# A nanobody at the surface of a DUF4440 domain

The starting design was a nanobody that sat across helices and strands of a DUF4440 domain-containing protein from Strongyloidea. Its CDR2 loop touched both kinds of surface, while CDR1 and CDR3 lay against the helical part.

Target sequence: MSSSEDAKSILKPILDEYSKALDDGDCDKAAEFYHPDSVLITTGRRCVYGRDEIKKELMEFDEIMGKTTTELSEEHYRMTGDYVIFSADFETTTENVGVIRGAFTQIWKKFGEKYLIIHDMF

Starting nanobody: QVQLQESGGGLVQAGGSLRLSCAASGSVSRVNAMGWYRQAPGKQREFVAISFQSIENYAGSVKGRFTISRDNAKNTVYLQMNSLEPEDTAVYYCNVFSDFEYYWGQGTQVTVSA

This is the structural model for those sequences.
């Protein structure tokens, strides 16, 4: 879809920067990609509100997993107005707990000149 | 502080099954990850399985034979071990990650005879 290609050209560079921060365990930087009022949902387990609490989740992820390397596949981008919906499958090689696989969906919204995550589910 | 109580170990013949349980008590409202490690005689402790967020993962040597599950209301994690082999003989340790601290059980012996 042409709007899907436009969405990808906008979001992919930002996603790459966010993904690198996560893989490097740079939770301060990774948390900056979340809006202050954003939510993180771990399906069937819990919902976390706000950038500060989400940063704690990212720090817990980093501690449990150790150094990671993540490959994405089945990437889907959909743009509507100021929103970009991104979903993908992930395969993450972890230092501590082997190779993990799953899927996620993120909603990014434009605020001024930059996009921030407002909803992250996996 | 979190206290862990493992149960369900024992002696079983090869091809048999066992189900391990680990109940967490104490300050359990912040429990995030629960999992299992094992240590065979003369070997280093090794990862077996983890339940964390929506992720459940296994060491390659047990994948397809072992299943981790979790009852969050009881703060209890289980390890269903099927098709047991003599090389699965080890002390199995429950592991919990809560509020940036790791907690370990005292271990439960699993012995698989030929």
């Amino acid at each position: 879809m042409s709007s899907s290609e436009d969405a990808k050209s906008i979001l992919k560079p930002i996603l790459d920067e966010y993904s690198k921060a996560l893989d490097d365990g740079d939770c301060d930087k990774a948390a900056e990609f979340y809006h202050p009022d954003s939510v993180l949902i771990t399906t069937g387990r819990r919902c976390v509100y706000g950038r500060d609490e989400i940063k704690k989740e990212l720090m817990e992820f980093d501690e449990i997993m150790g150094k990671t390397t993540t490959e994405l596949s089945e990437e889907h981008y959909r743009m509507t107005g100021d929103y970009v919906i991104f979903s993908a499958d992930f395969e993450t090689t972890t230092e501590n707990v082997g190779v993990i696989r799953g899927a996620f969906t993120q909603i990014w919204k434009k605020f001024g000149e930059k996009y921030l995550i407002i909803h992250d589910m996996f | 502080q979190v206290q862990l109580q493992e149960s369900g170990g024992g002696l079983v013949q090869a091809g048999g099954s066992l189900r391990l349980s680990c109940a967490a008590s104490g300050s359990v409202s912040r429990v995030n990850a629960m999992g299992w490690y094992r240590q065979a005689p003369g070997k280093q402790r090794e990862f077996v399985a983890i339940s964390f967020q929506s992720i459940e993962n296994y060491a390659g040597s047990v994948k397809g034979r072992f299943t981790i599950s979790r009852d969050n209301a009881k703060n209890t994690v289980y390890l269903q071990m099927n098709s047991l082999e003599p090389e699965d003989t080890a002390v199995y340790y429950c592991n919990v990650f809560s509020d940036f601290e790791y907690y370990w059980g005292q271990g439960t012996q699993v012995t698989v005879s030929a």

Residues are numbered sequentially along each chain, not by an antibody scheme. In CDR2, binder F52 rested on target F61, I64 and M65, and binder N57 hydrogen-bonded to the backbone of target V97 and V99. In CDR3, binder F97 covered target E60, E63 and I64, and binder F100 met target K56, M59 and E60.

Every structure and every effect on binding described here came from computation, and none was measured. Each variant was made from the best design so far, called the baseline, and compared with it. All changes were in the binder.

## 1. Positions 52, 55 and 102

Changing F to I at position 52, I to F at position 55 and Y to F at position 102 greatly reduced predicted binding. In the baseline, binder F52 covered the target's hydrophobic patch of F61, I64 and M65, binder I55 touched target I100, and binder Y102 hydrogen-bonded to the backbone of target E63. The variant could not be placed reliably, so the loss could not be assigned to any one change.

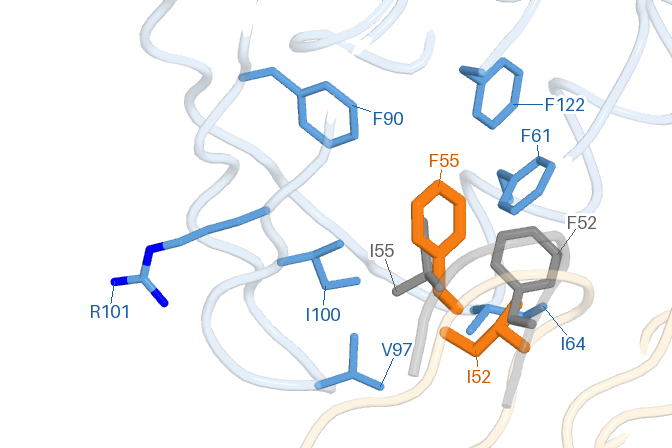
F to I at 52 and I to F at 55 near target F61, I64 and I100, with old side chains gray, new ones orange and target residues blue. These views use one predicted model apiece and draw its polar contacts as dashes; a bond that most other predictions lack is treated as absent in the text.

## 2. Position 53

With Q to E at position 53, the modelled interface deteriorated sharply. The glutamine had lain against target T42 and F122 and hydrogen-bonded to target E57. No dependable model of the new complex emerged, but a negative charge beside E57, in partly nonpolar surroundings, was a plausible cause.

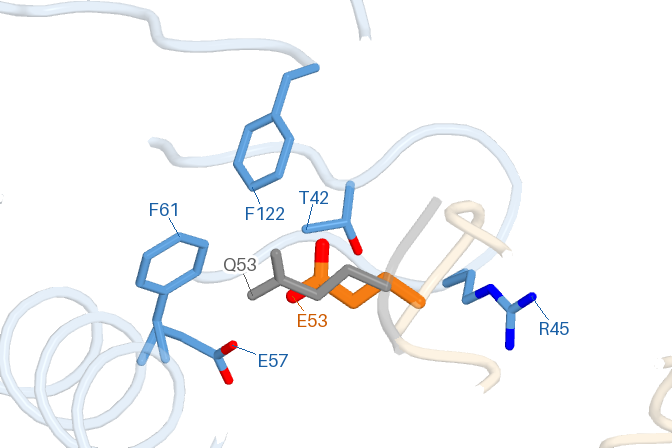
Q to E at 53, laid onto the earlier design's pose, among target T42, R45, E57, F61 and F122.

## 3. Positions 32 and 54

N to Y at position 32 with S to R at position 54 left predicted binding essentially unchanged. The tyrosine exchanged a hydrogen bond to target E60 for packing against E60, F61 and I64. The arginine kept the serine's hydrogen bond to the backbone of target F122 and also lay along target T42, T43 and R45. The added contact brought no net benefit, and the starting design remained the baseline.

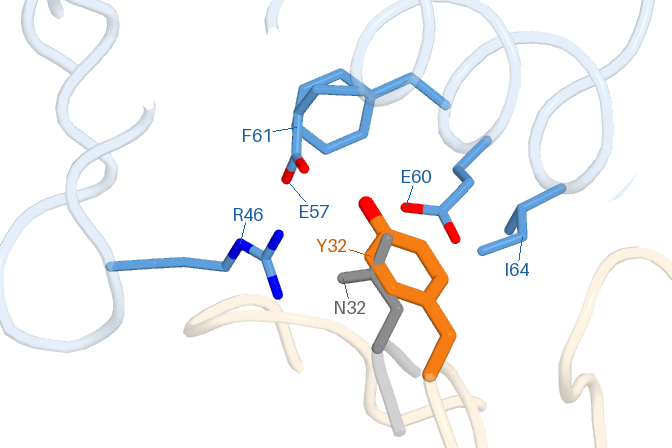
N to Y at 32 beside target E60, F61 and I64.

## 4. Positions 32, 33 and 102

The variant with N to L at position 32, A to I at position 33 and Y to D at position 102 showed a large reduction in predicted binding. Its position on the target was uncertain. Binder N32 had hydrogen-bonded to target E60, and binder A33 had only grazed target I64. Isoleucine may have been too bulky there, or aspartate may have been repelled by target E63, which the tyrosine had contacted.

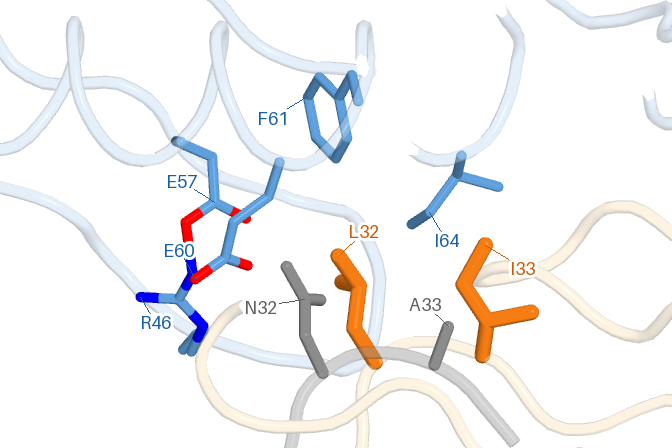
N to L at 32 and A to I at 33 near target E60, F61 and I64.

## 5. Positions 54 and 97

After S to D at position 54 and F to K at position 97, predicted binding was much reduced, and no trustworthy arrangement was found. An aspartate side chain normally cannot donate a hydrogen bond, as serine may have done to the backbone of target F122. Lysine might seem suited to target E60 and E63, but it lacks the flat ring that had covered them and I64. Either change could have been responsible.

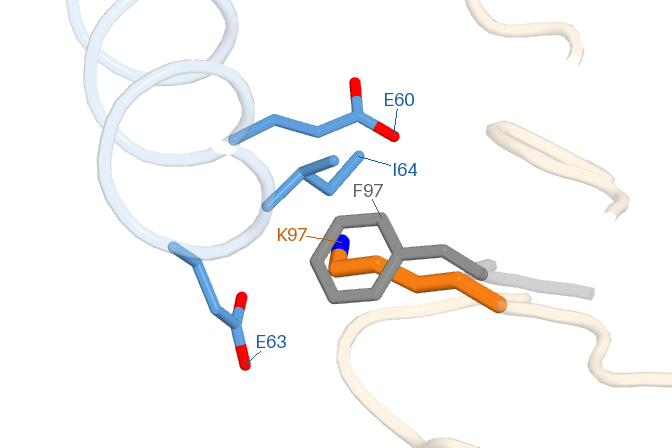
F to K at 97 with target E60, E63 and I64.

## 6. Positions 54 and 97

S to Q at position 54, paired with F to T at position 97, made the modelled interface deteriorate severely. Threonine was probably too short to replace the ring over target E60, E63 and I64, and glutamine may have fitted poorly beside target F122. Without a reliable structure, both explanations remained conjecture.

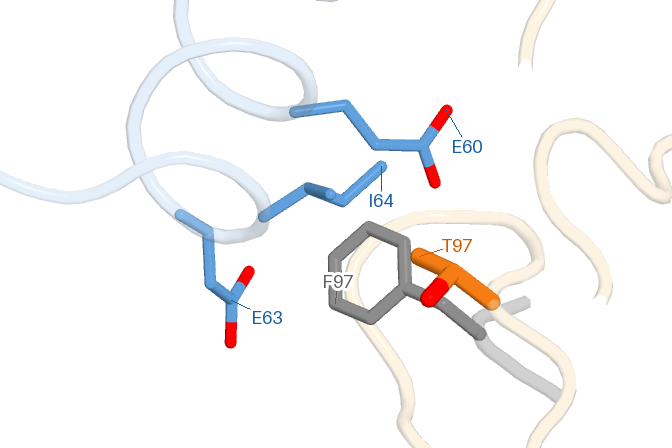
F to T at 97 with target E60, E63 and I64.

## 7. Position 53

Changing Q to A at position 53 greatly improved predicted binding. Alanine gave up the hydrogen bond to target E57, but kept the packing against T42 and F122 and the main-chain hydrogen bond to R45, and newly touched target F61. Elsewhere, binder V31 and D99 gained backbone hydrogen bonds to target R46 and E60, respectively.

Taken with the glutamate result, this suggested that a small nonpolar group suited the site, perhaps because it let the nanobody settle without burying a polar side chain. The variant became the baseline.

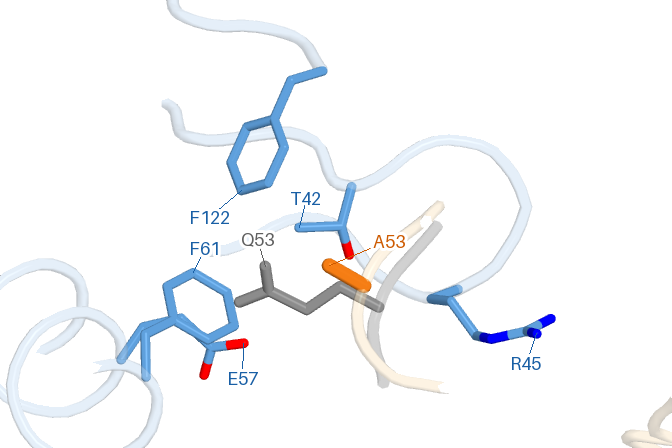
Q to A at 53 among target T42, R45, E57, F61 and F122.

## 8. Positions 55, 57 and 100

Together, I to V at position 55, N to F at position 57 and F to Q at position 100 strongly reduced predicted binding. Binder I55 had touched target F90 and I100, and binder F100 had lain over target K56, M59 and E60. A phenylalanine side chain could not reproduce the hydrogen bonds from binder N57 to the backbone of target V97 and V99. The variant had no well-defined placement, and the cost of each change was unknown.

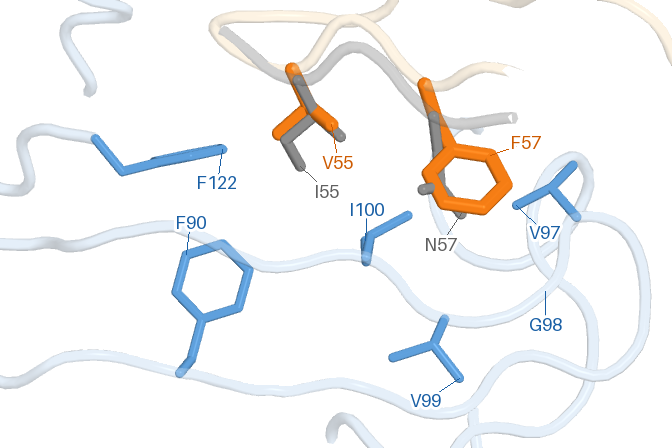
N to F at 57 and I to V at 55 near target F90, V97, V99 and I100.

## 9. Position 31

With V to K at position 31, predicted binding was reduced. The residue's backbone hydrogen bond moved from target R46 to R45, and the lysine lay against R46. Hydrogen bonds from binder N32 to target E60 and from binder S51 to target R45 disappeared. A positive charge beside these arginines may have displaced the loop.

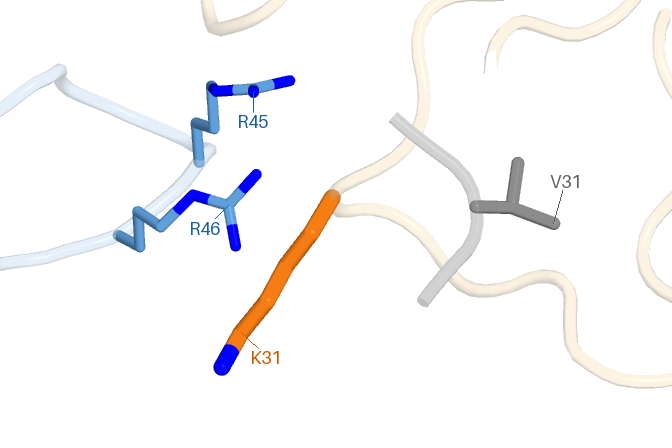
V to K at 31 near target R45 and R46, with the old binder laid onto the new pose.

## 10. Positions 99 and 102

D to E at position 99 and Y to H at position 102 improved the modelled interface. Glutamate kept the backbone hydrogen bond to target E60 without the aspartate's close approach of like charges. Histidine made no lasting contact, whereas tyrosine had hydrogen-bonded to the backbone of target E63. Eased repulsion may have contributed, although the changes were not tested apart. Both were carried forward.

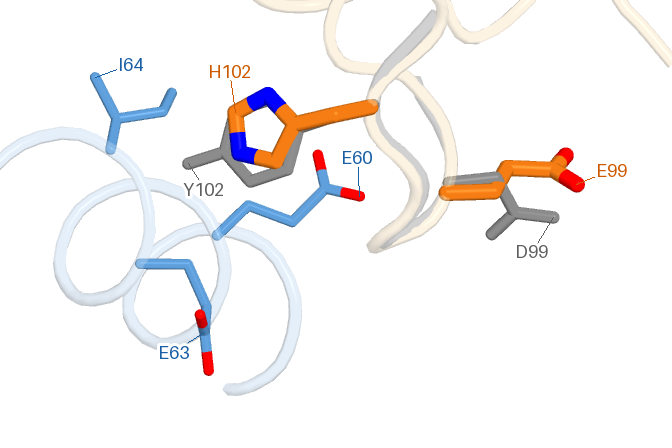
D to E at 99 and Y to H at 102 with target E60, E63 and I64.

## 11. Position 97

Changing F to L at position 97 reduced predicted binding. Leucine reached the same target residues, E60, E63 and I64, and binder H102 even gained a hydrogen bond to target E63. The smaller, branched side chain probably covered the helix less fully than the flat ring.

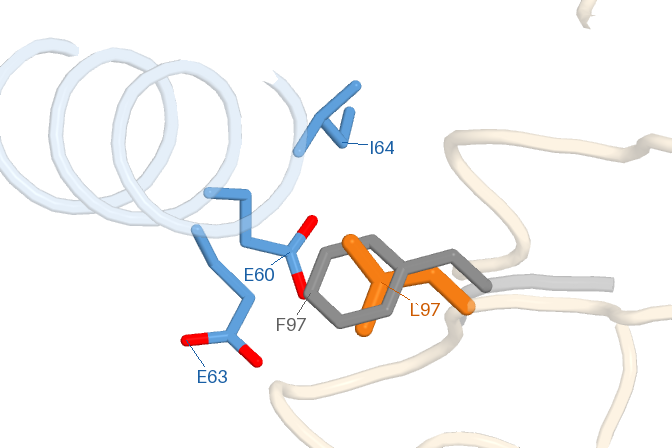
F to L at 97 with target E60, E63 and I64.

## 12. Position 97

After F to W at position 97, the modelled interface deteriorated greatly. Tryptophan still touched target E63 and I64 but no longer lay against E60. Aromatic character alone was evidently insufficient, and with the leucine result this pointed to a site sensitive to size and shape. The baseline kept phenylalanine.

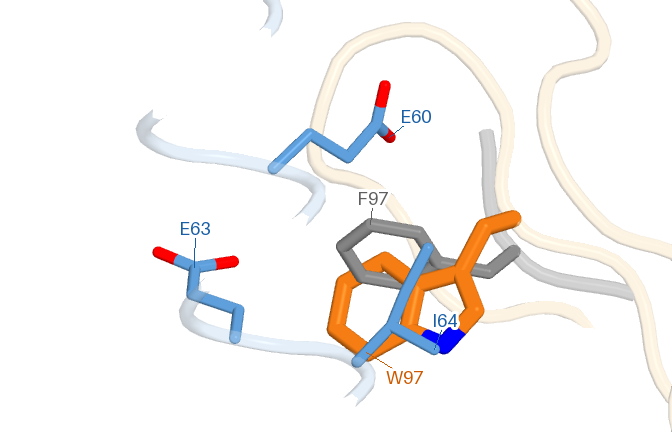
F to W at 97 with target E60, E63 and I64.

## 13. Positions 32, 54 and 58

The combination of N to A at position 32, S to N at position 54 and Y to V at position 58 improved predicted binding. Binder N54 kept the hydrogen bond to the backbone of target F122, added one to that of T43, and nestled against T42 and F122. Binder A32 could not hydrogen-bond to target E60 as asparagine had, but salt bridges formed from binder R30 to target E60 and from binder E56 to target R45.

Position 58 had no persistent contact before or after, and some packing was lost elsewhere, including that of binder A53 on target T42. No change could be credited alone, and all three entered the baseline.

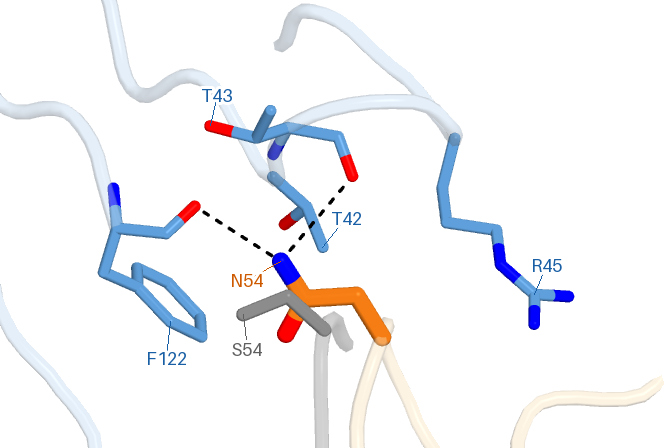
S to N at 54 among target T42, T43, R45 and F122.

## 14. Positions 54 and 100

With N to D at position 54 and F to L at position 100, predicted binding was sharply reduced. Aspartate lost the hydrogen bonds to the backbone of target T43 and F122 and only brushed the site, despite the nearby positive charge of target R45. This was consistent with a need for a hydrogen-bond donor. However, leucine also lost contact with target M59 and may have shared the cost.

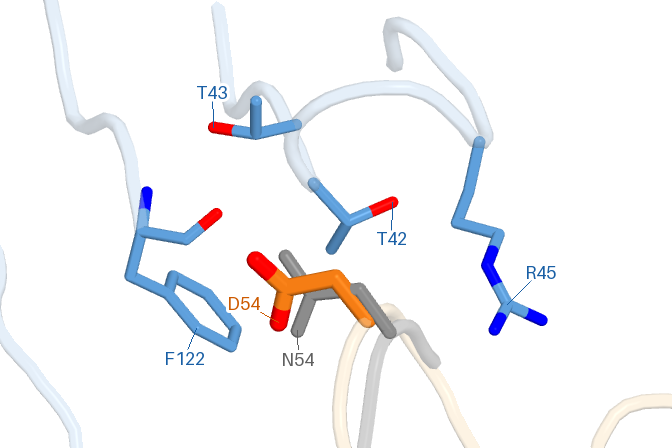
N to D at 54 among target T42, T43, R45 and F122.

## 15. Positions 50, 55 and 97

I to S at position 50, I to L at position 55 and F to Y at position 97 caused a large deterioration of the modelled interface. Serine all but lost contact with target V97, and leucine shifted from target I100 to F90 and F122. The salt bridge from binder E56 to target R45 also broke. Tyrosine retained the phenylalanine's partners, so lost hydrophobic packing was the more visible explanation, though the added hydroxyl could also have mattered.

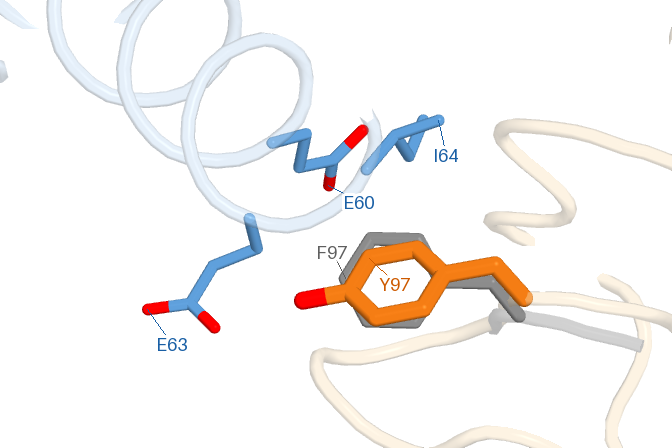
F to Y at 97 with target E60, E63 and I64.

## 16. Positions 30, 32 and 57

Changing R to G at position 30, A to L at position 32 and N to M at position 57 greatly reduced predicted binding. Glycine made a backbone hydrogen bond to target R46 but forfeited the salt bridge to E60, and leucine found no stable partner. Methionine lay against target V99 and I100 without the asparagine's hydrogen bonds to the target backbone. Nonpolar contact apparently did not make up for the lost polar interactions.

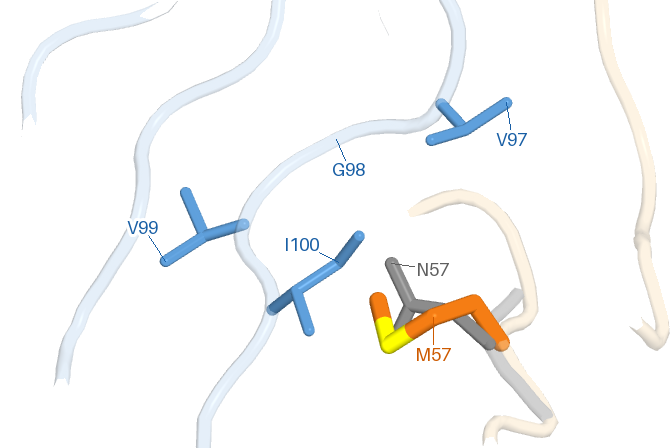
N to M at 57 beside target V97, G98, V99 and I100.

## What the predictions favored

The best design was variant 13, whose predicted binding was greatly improved over the start and whose interface was modelled with confidence. It carried A32, A53, N54, V58, E99 and H102.

Final nanobody: QVQLQESGGGLVQAGGSLRLSCAASGSVSRVAAMGWYRQAPGKQREFVAISFANIENVAGSVKGRFTISRDNAKNTVYLQMNSLEPEDTAVYYCNVFSEFEHYWGQGTQVTVSA

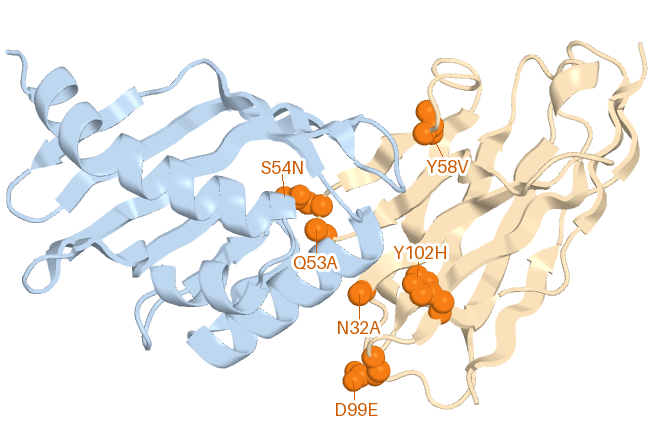
The final complex, with the target pale blue, the binder pale orange and side chains that differ from the start as orange spheres.

The clearest preferences came from single changes. At binder position 53, beside target F61 and F122, the predictions favored small, nonpolar alanine over glutamine and glutamate. At position 97, over target E60, E63 and I64, they favored phenylalanine over both leucine and tryptophan.

The remaining preferences were inferred from contacts and combined changes. The favored binder kept aromatic F52 and F100 on the target's helical surface, and hydrophobic F47, I50 and I55 around target V97 and I100. It offered neutral amides at positions 54 and 57 to the target backbone, and paired binder R30 and E56 with the opposite charges of target E60 and R45.

The predictions argued against trimming those hydrophobic contacts or making position 57 nonpolar. They also disfavored an acid at position 53, and probably at 54, and a lysine at position 31 beside the target's arginines.